# Reading a minibinder's interface with HPr

The target is the phosphocarrier protein HPr from Actinomycetota.

Target sequence: MISKNMVVQAGVGLHARPAAEFSQIAAAAPCEVLVGRIGGAQVKANSPLRLLTLKIKQGEEITVSLNTDDNALAQSLFEKLSTALVDK

Starting binder: EEEEEEEEEEENEEINEEDLEIMREAIREFLEEVEREGLLTEEEMEEFAELGEYFNEIAEDIKGGVSAEEVKEKLDELDVQFIRIDLLIKNR

The predicted pose of the binder on its target:
Amino acid sequence: MISKNMVVQAGVGLHARPAAEFSQIAAAAPCEVLVGRIGGAQVKANSPLRLLTLKIKQGEEITVSLNTDDNALAQSLFEKLSTALVDK
Amino acid sequence: EEEEEEEEEEENEEINEEDLEIMREAIREFLEEVEREGLLTEEEMEEFAELGEYFNEIAEDIKGGVSAEEVKEKLDELDVQFIRIDLLIKNR
């Protein structure tokens, strides 16, 4: 399992639209994706409603965990997932 | 093969009343934003309003003790609809 901390930079935080986009990327991933607050319990990232229960606001950090040992895959997934966490 | 040290089944969250309220607020705020910004047609907004009612029904079922398996199924259906709304906005 490879994990990375990310900052949610979207102005609304991890809210409806960013959560939906993050979840679509997680659902398309070839490994399980989990998300939680730093040091907190993690939820399935392929469910936007469950992501919303984390109550992540702009500027807060999350831990994204990927159920894989492939570093190249993990880097690619982290890059894709991070795009959902920023505004244009 | 199971990793006995990590009984991660206990990390499967149960949807509690606080979680339901967070979800309800998020859906309401999303609907208000979309309506305010005019991102969807009137027909689509009517479908939106029905989604809020559907969530309320699921929340009442959970409070009434609906099984964990049925709760997961209902929330998965909502997840699909939530994503569908986002896709409608993107496909304008």

Every structure and binding effect here is a computer prediction rather than a measurement.

## Binder helices 2 and 4

Problem: The starting binder is our reference. The first candidate swaps D to Y at position 19 and A to N at position 26, where helix 2 touches target T53 and L52, respectively. Is it a worse binder than the reference?

Solution: Yes, it is predicted to bind far worse, with no reliable placement on HPr. Either larger side chain could crowd the interface, but their effects cannot be separated.

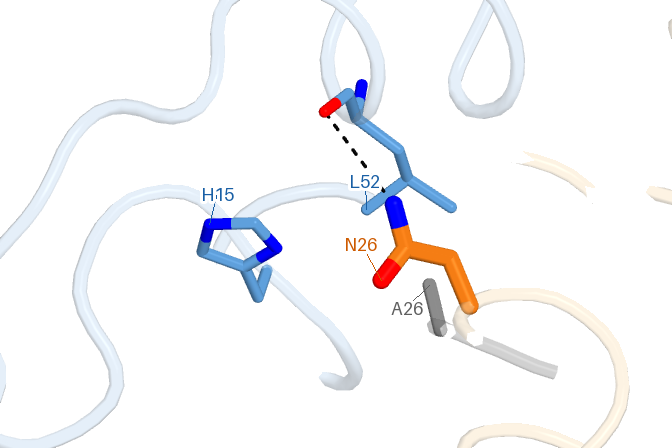
A to N at position 26 near target H15 and L52, with the old side chain gray, the new one orange and target residues blue. Dashes in these pictures mark polar contacts in a single prediction; some don't hold up in repeat predictions, and the text doesn't count them.

Problem: Binder F82, on helix 4, lies against target A16, A20, P48 and L49. Swap F to I at position 82. Does binding rise?

Solution: No, predicted binding falls. I82 keeps only target P48 and L49, while binder D19 loses target T53 and binder E29 loses its hydrogen bond to target H15. Isoleucine is hydrophobic, but probably too short to span the patch that the ring covers.

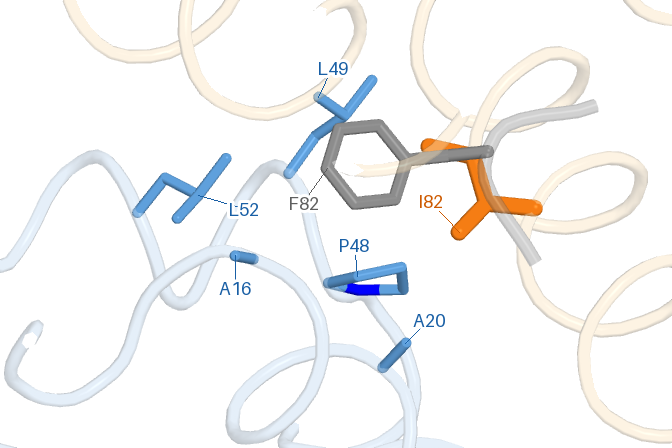
F to I at position 82, with target A16, A20, P48 and L49.

Problem: Suppose we swap E to Q at position 18 and A to Y at position 26. The glutamate forms a salt bridge with target K55, and the alanine meets target L52. Would that be an upgrade?

Solution: No, it is a large predicted downgrade, and the bound arrangement becomes uncertain. Both candidates that enlarge binder A26 fare badly, suggesting limited room, although the lost charge could also matter here.

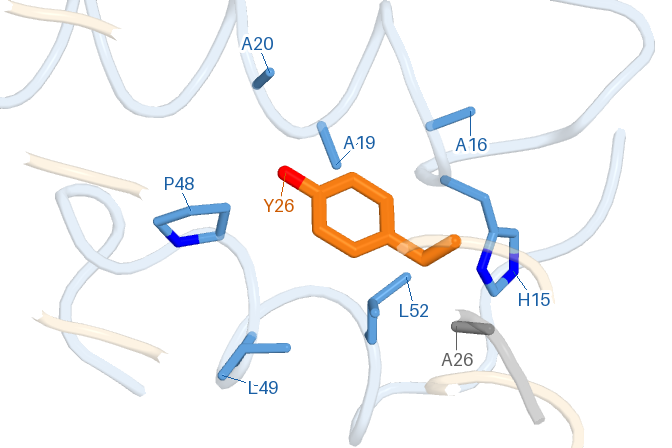
A to Y at position 26, with target H15, A16, P48, L49 and L52.

Problem: Binder D79 nestles against target S47, P48 and L49, hydrogen bonds to S47 and the L49 backbone, and forms a salt bridge with target R50. Binder D86 touches target A20. With D to I at position 79 and D to Y at position 86, is the candidate worth synthesizing for tighter binding?

Solution: No, it is expected to bind far worse, and no dependable complex emerges. Isoleucine cannot supply the aspartate's polar bonds, a plausible cause, though this pair alone cannot establish it.

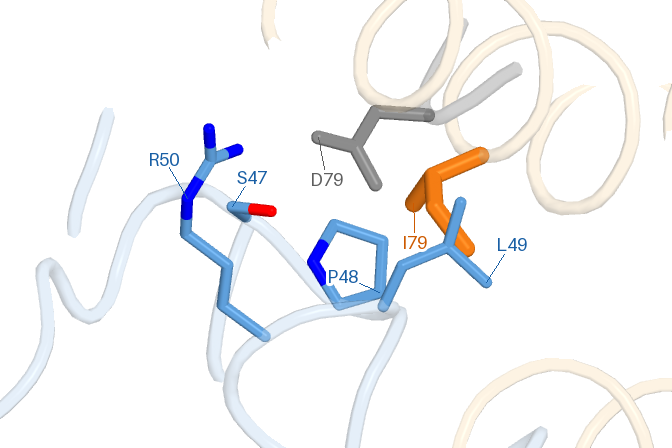
D to I at position 79, overlaid on the reference pose beside target S47, P48, L49 and R50.

Problem: Now swap only D to W at position 79, replacing that same link to target S47 through R50. What happens to recognition of HPr?

Solution: Predicted recognition suffers greatly, leaving the binder's placement unresolved. Tryptophan is bulky and uncharged, and probably cannot stand in for a small carboxylate that accepts hydrogen bonds.

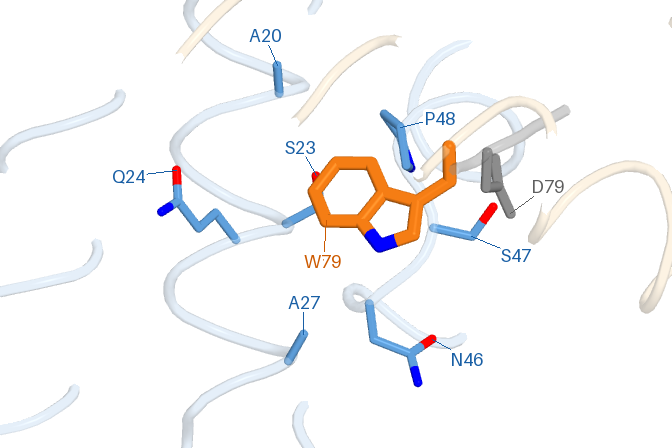
D to W at position 79, with target Q24, N46, S47 and P48.

Problem: Binder I22 rests against target K55, and binder I83 against target Q24 and P48. Take I to A at position 22 with I to M at position 83. Does this impair binding?

Solution: Yes, modelled binding is impaired. Binder A22 hardly reaches target K55, and binder E29 loses its bond to target H15. Binder M83 keeps its neighbours, adding target S23 and a backbone hydrogen bond to target Q24. Lost packing at position 22 may outweigh those additions.

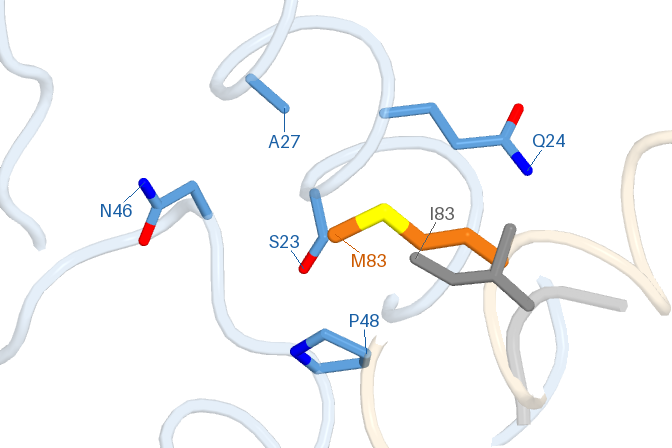
I to M at position 83, with target S23, Q24 and P48.

## Helix 4 opposite target L49

Problem: This candidate swaps L to Q at position 75, which only grazes target L49, and F to H at position 82, which covers target A16, A20, P48 and L49. Is it a worse binder than the reference?

Solution: Yes, computed binding is far worse, without a trustworthy pose. Both swaps add polarity beside a nonpolar patch, which may make that surface less favourable to bury.

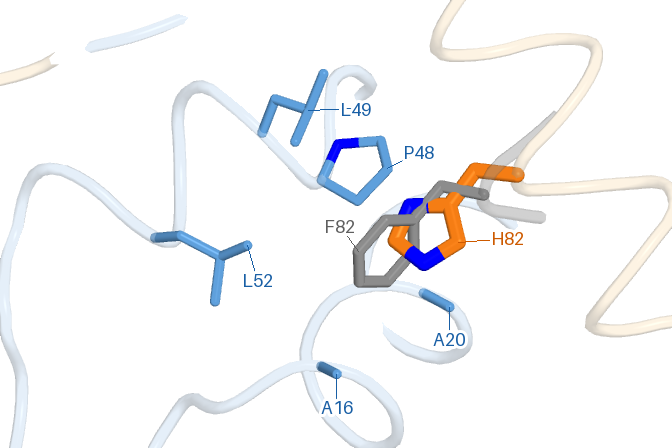
F to H at position 82, overlaid on the reference pose beside target A16, A20, P48 and L49.

Problem: Binder L78 sits against target L49. Can you determine whether binding rises after L to K at position 78?

Solution: It falls sharply in the prediction, and no clear binding mode remains. Burying a charge beside a leucine is costly, which is the likely reason.

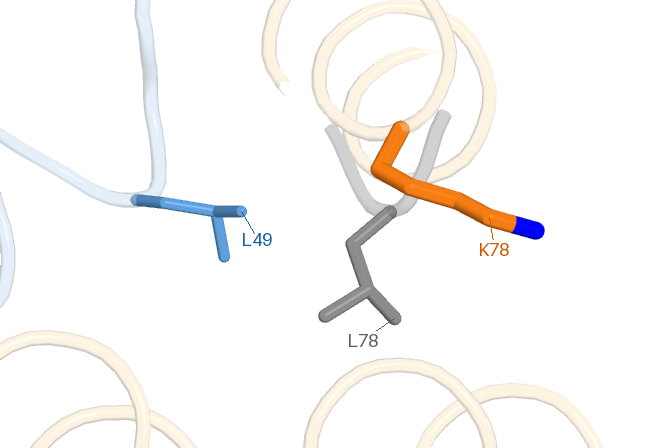
L to K at position 78, with target L49.

Problem: Suppose we swap D to A at position 79, the partner of target S47 through R50, and L to I at position 87, which touches target Q24. Is that an upgrade?

Solution: No, it is a steep predicted downgrade with an uncertain complex. Alanine adds no bulk, so missing polar bonds would best explain why small and large replacements of binder D79 both struggle. The swap at position 87 may contribute too.

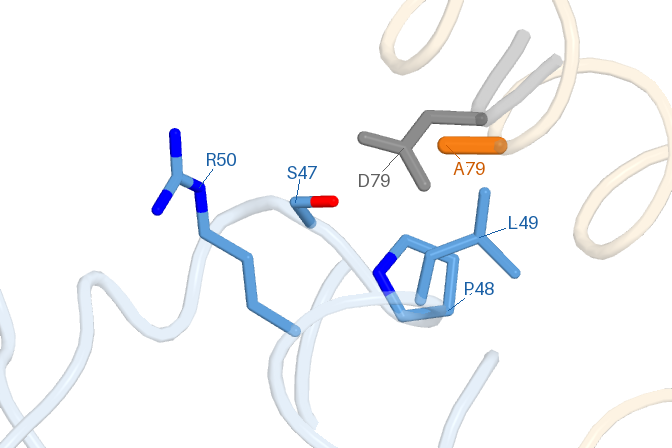
D to A at position 79, with target S47, P48, L49 and R50.

Problem: Binder L75 brushes target L49, while binder L78 meets it more fully. Given L to G at position 75 and L to F at position 78, is this candidate worth making for tighter binding?

Solution: No, its expected binding is much weaker, and it cannot be placed reliably. Glycine may loosen the helix, or the ring may fit poorly where leucine sits.

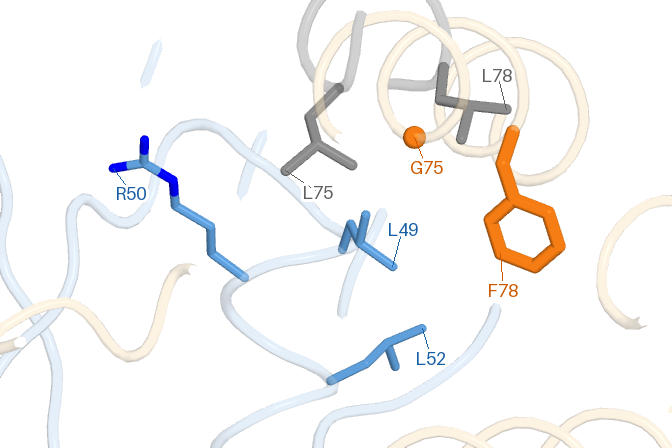
L to F at position 78 and L to G at position 75, with target L49, R50 and L52.

## The flanks of the interface

Problem: Consider I to L at position 22, which contacts target K55, and I to V at position 27, which contacts target L49. How does recognition respond?

Solution: Predicted recognition looks essentially the same, so the reference stays. Binder L22 still meets target K55, binder V27 only skims target L49, and binder D86 gains a hydrogen bond to target Q24. Keeping similar hydrophobic side chains probably preserves most of the fit.

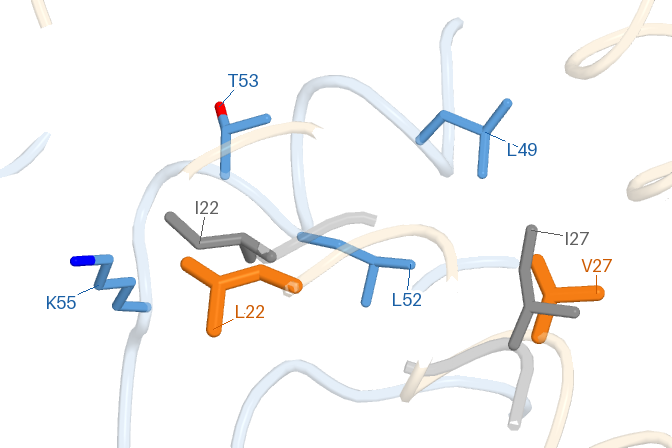
I to L at position 22 and I to V at position 27, with target L49, L52, T53 and K55.

Problem: Binder D19 lies against target T53. Does D to V at position 19 impair binding?

Solution: Yes, predicted binding is impaired, and the pose is doubtful. A small polar residue may suit this spot, but the original contact does not explain the loss.

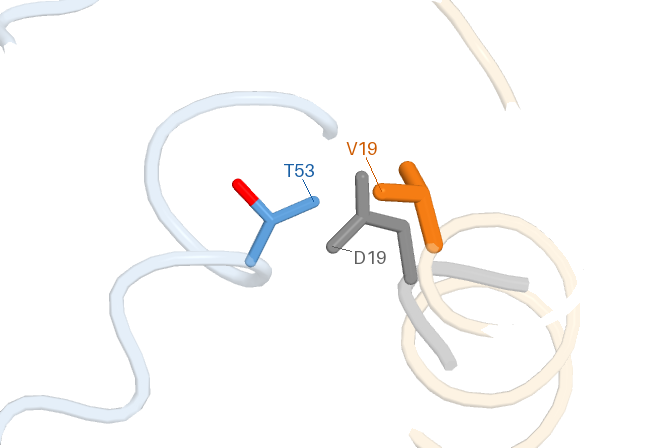
D to V at position 19, with target T53.

Problem: Take D to Y at position 86 alone, replacing the aspartate that touches target A20. Is this a worse binder than the reference?

Solution: No, it is predicted to bind better and becomes the reference. Binder Y86 spreads across target A20, E21 and Q24, and binder I83 gains target A20, although binder E29 loses its bond to target H15. The ring probably helps by covering more of the target helix and removing a negative charge near target E21. This also points to position 79 as the trouble in the earlier pair containing this swap.

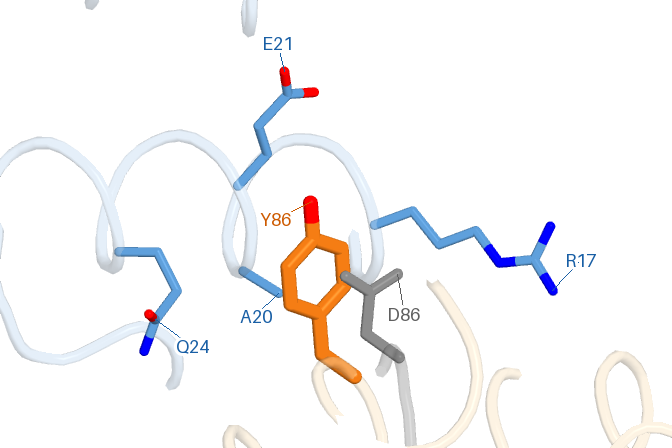
D to Y at position 86, with target R17, A20, E21 and Q24.

Problem: In the new reference, binder I22 touches target T53 and K55. Does binding rise after I to A at position 22?

Solution: No, modelled binding drops steeply. Binder A22 scarcely reaches target K55. Binder I27 also loses target L49, binder F82 loses target A16, and binder D79 loses its salt bridge to target R50. The larger side chain seems to help seat both helices.

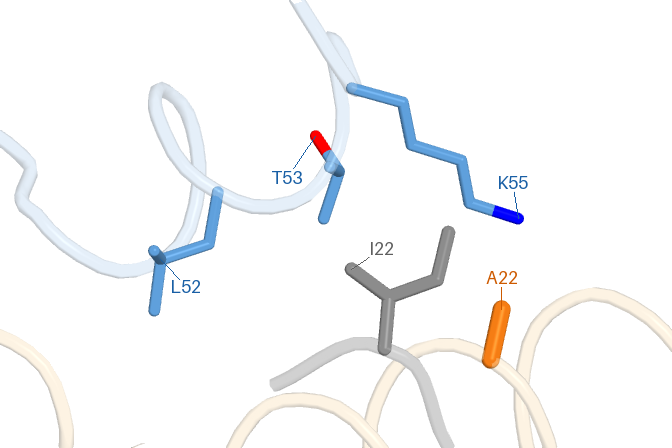
I to A at position 22, with target L52, T53 and K55.

Problem: Binder F30 leans on target A16 and R17, and binder Y86 on target A20, E21 and Q24. Suppose we swap F to Y at position 30 and Y to R at position 86. Would that be an upgrade?

Solution: No, the prediction is a major downgrade, with no convincing bound structure. The added hydroxyl may be hard to bury, or arginine may forfeit the ring's packing. Neither swap is tested alone.

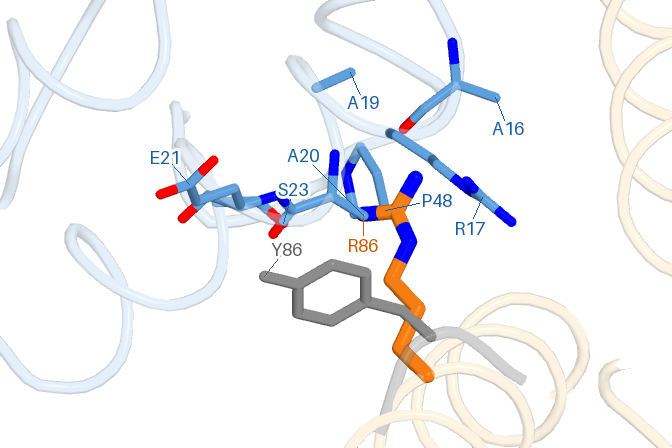
Y to R at position 86, overlaid on the reference pose near target R17, A20 and E21.

## Around the target's arginines and beyond

Problem: Binder E33 forms a salt bridge with target R17, and binder D79 bonds to target S47, L49 and R50. With E to Q at position 33 and D to Q at position 79, is the candidate worth synthesizing for tighter binding?

Solution: No, it is predicted to bind far worse, in no well-defined orientation. Glutamine can hydrogen bond, but both swaps remove a charge facing an arginine. Its extra length may also misplace the bonds at position 79.

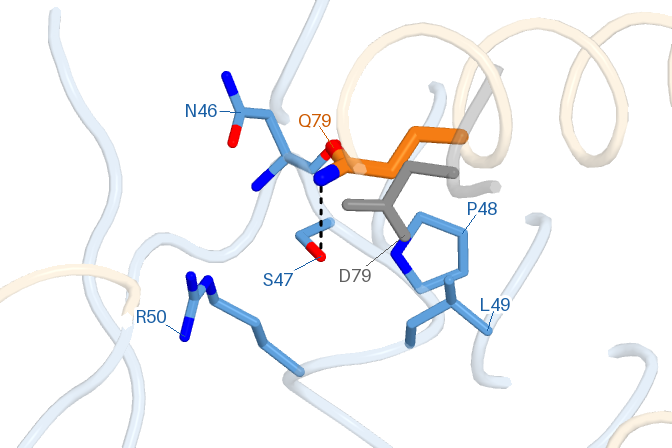
D to Q at position 79, with target S47, P48, L49 and R50.

Problem: Binder K72 makes only glancing contact with target R50, while binder I83 meets target A20, Q24 and P48. What do K to N at position 72 and I to M at position 83 do to recognition?

Solution: Predicted recognition improves, and both swaps enter the reference. Binder N72 hydrogen bonds to target R50, including a backbone bond, and binder M83 keeps the isoleucine's partners. Target L49 gains binder F82 but loses binder L78, and binder E13 loses a salt bridge to target R50. Trading a positive charge near arginine for a hydrogen bond partner plausibly helps, as might methionine's flexibility, but neither swap can take sole credit.

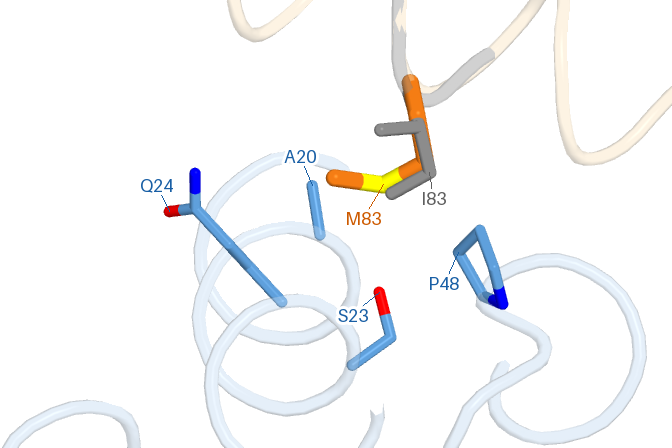
I to M at position 83, with target A20, S23, Q24 and P48.

Problem: Swap E to A at position 6, on helix 1 with no lasting target contact, and I to A at position 22, which touches target T53 and K55. Does this impair binding?

Solution: Yes, computed binding is severely impaired. Binder A6 finds no steady partner, and binder A22 only brushes target K55. Binder L78 regains target L49, but binder D19, M23 and F82 lose target T53, R50 and A16, respectively. Given its earlier effect alone, shortening position 22 is the likely cause.

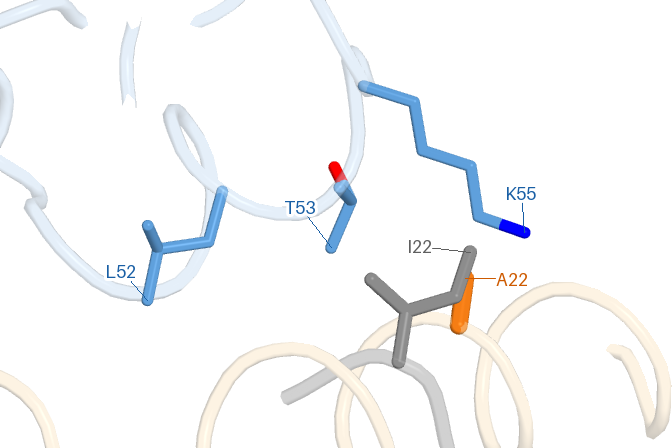
I to A at position 22, with target L52, T53 and K55.

Problem: Neither binder E2 nor binder E18 holds a steady target contact in this reference. After E to L at position 2 and E to L at position 18, is the candidate a worse binder?

Solution: No, it is predicted to bind about the same, and the reference stands. Neither leucine engages HPr consistently, which probably explains the small response, although binder I22 loses target T53.

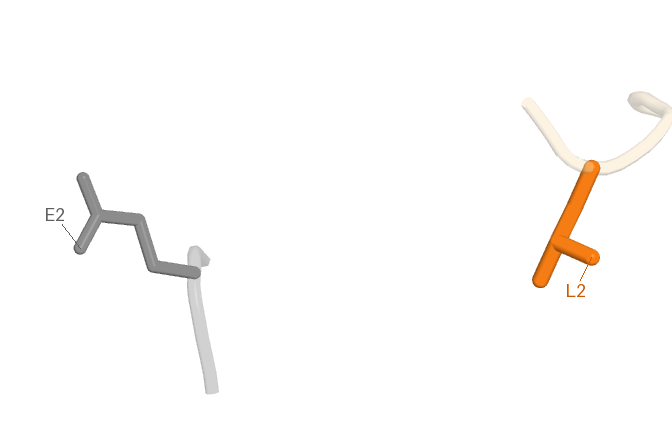
E to L at position 2, with the reference overlaid on the new pose and no target residue near enough to draw.

## The whole interface

The best design carries D to Y at position 86, K to N at position 72 and I to M at position 83. It is predicted to bind far better than the start, with a confidently modelled interface.

Final binder: EEEEEEEEEEENEEINEEDLEIMREAIREFLEEVEREGLLTEEEMEEFAELGEYFNEIAEDIKGGVSAEEVNEKLDELDVQFMRIYLLIKNR

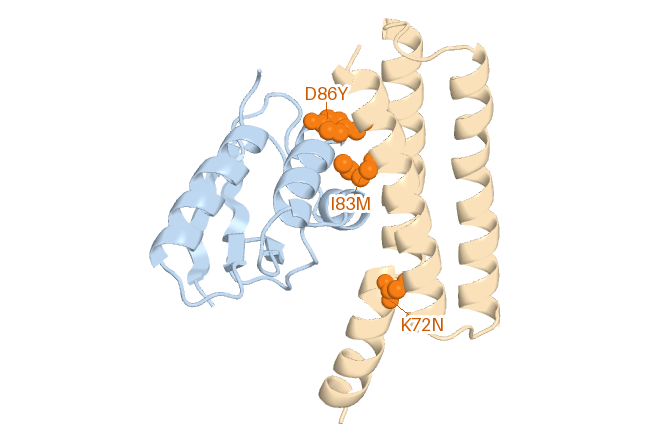
The final complex, with the target pale blue, the binder pale orange and side chains that differ from the start as orange spheres.

What does HPr want from a binder? The predictions favour a hydrophobic centre over target A16, A20, P48, L49 and L52, supplied by binder M23, A26, I27, F30, F82 and M83. Phenylalanine does better than isoleucine at position 82, and position 26 may need to stay small. On one flank, position 22 favours a substantial aliphatic side chain, isoleucine or probably leucine, against target K55. On the other, position 86 favours tyrosine over aspartate against target A20 and E21.

The predictions also favour closely matched polar partners. Binder D79 ties together target S47, the L49 backbone and R50, and every candidate replacing it fares far worse. Binder N72 and D76 also engage target R50, binder E33 and E37 pair with target R17, and binder K90 hydrogen bonds to target Q24.

For predicted binding, the changes to avoid are replacing the aspartate at position 79, shrinking position 22 or 82, putting valine at position 19, and placing lysine at position 78 beside target L49.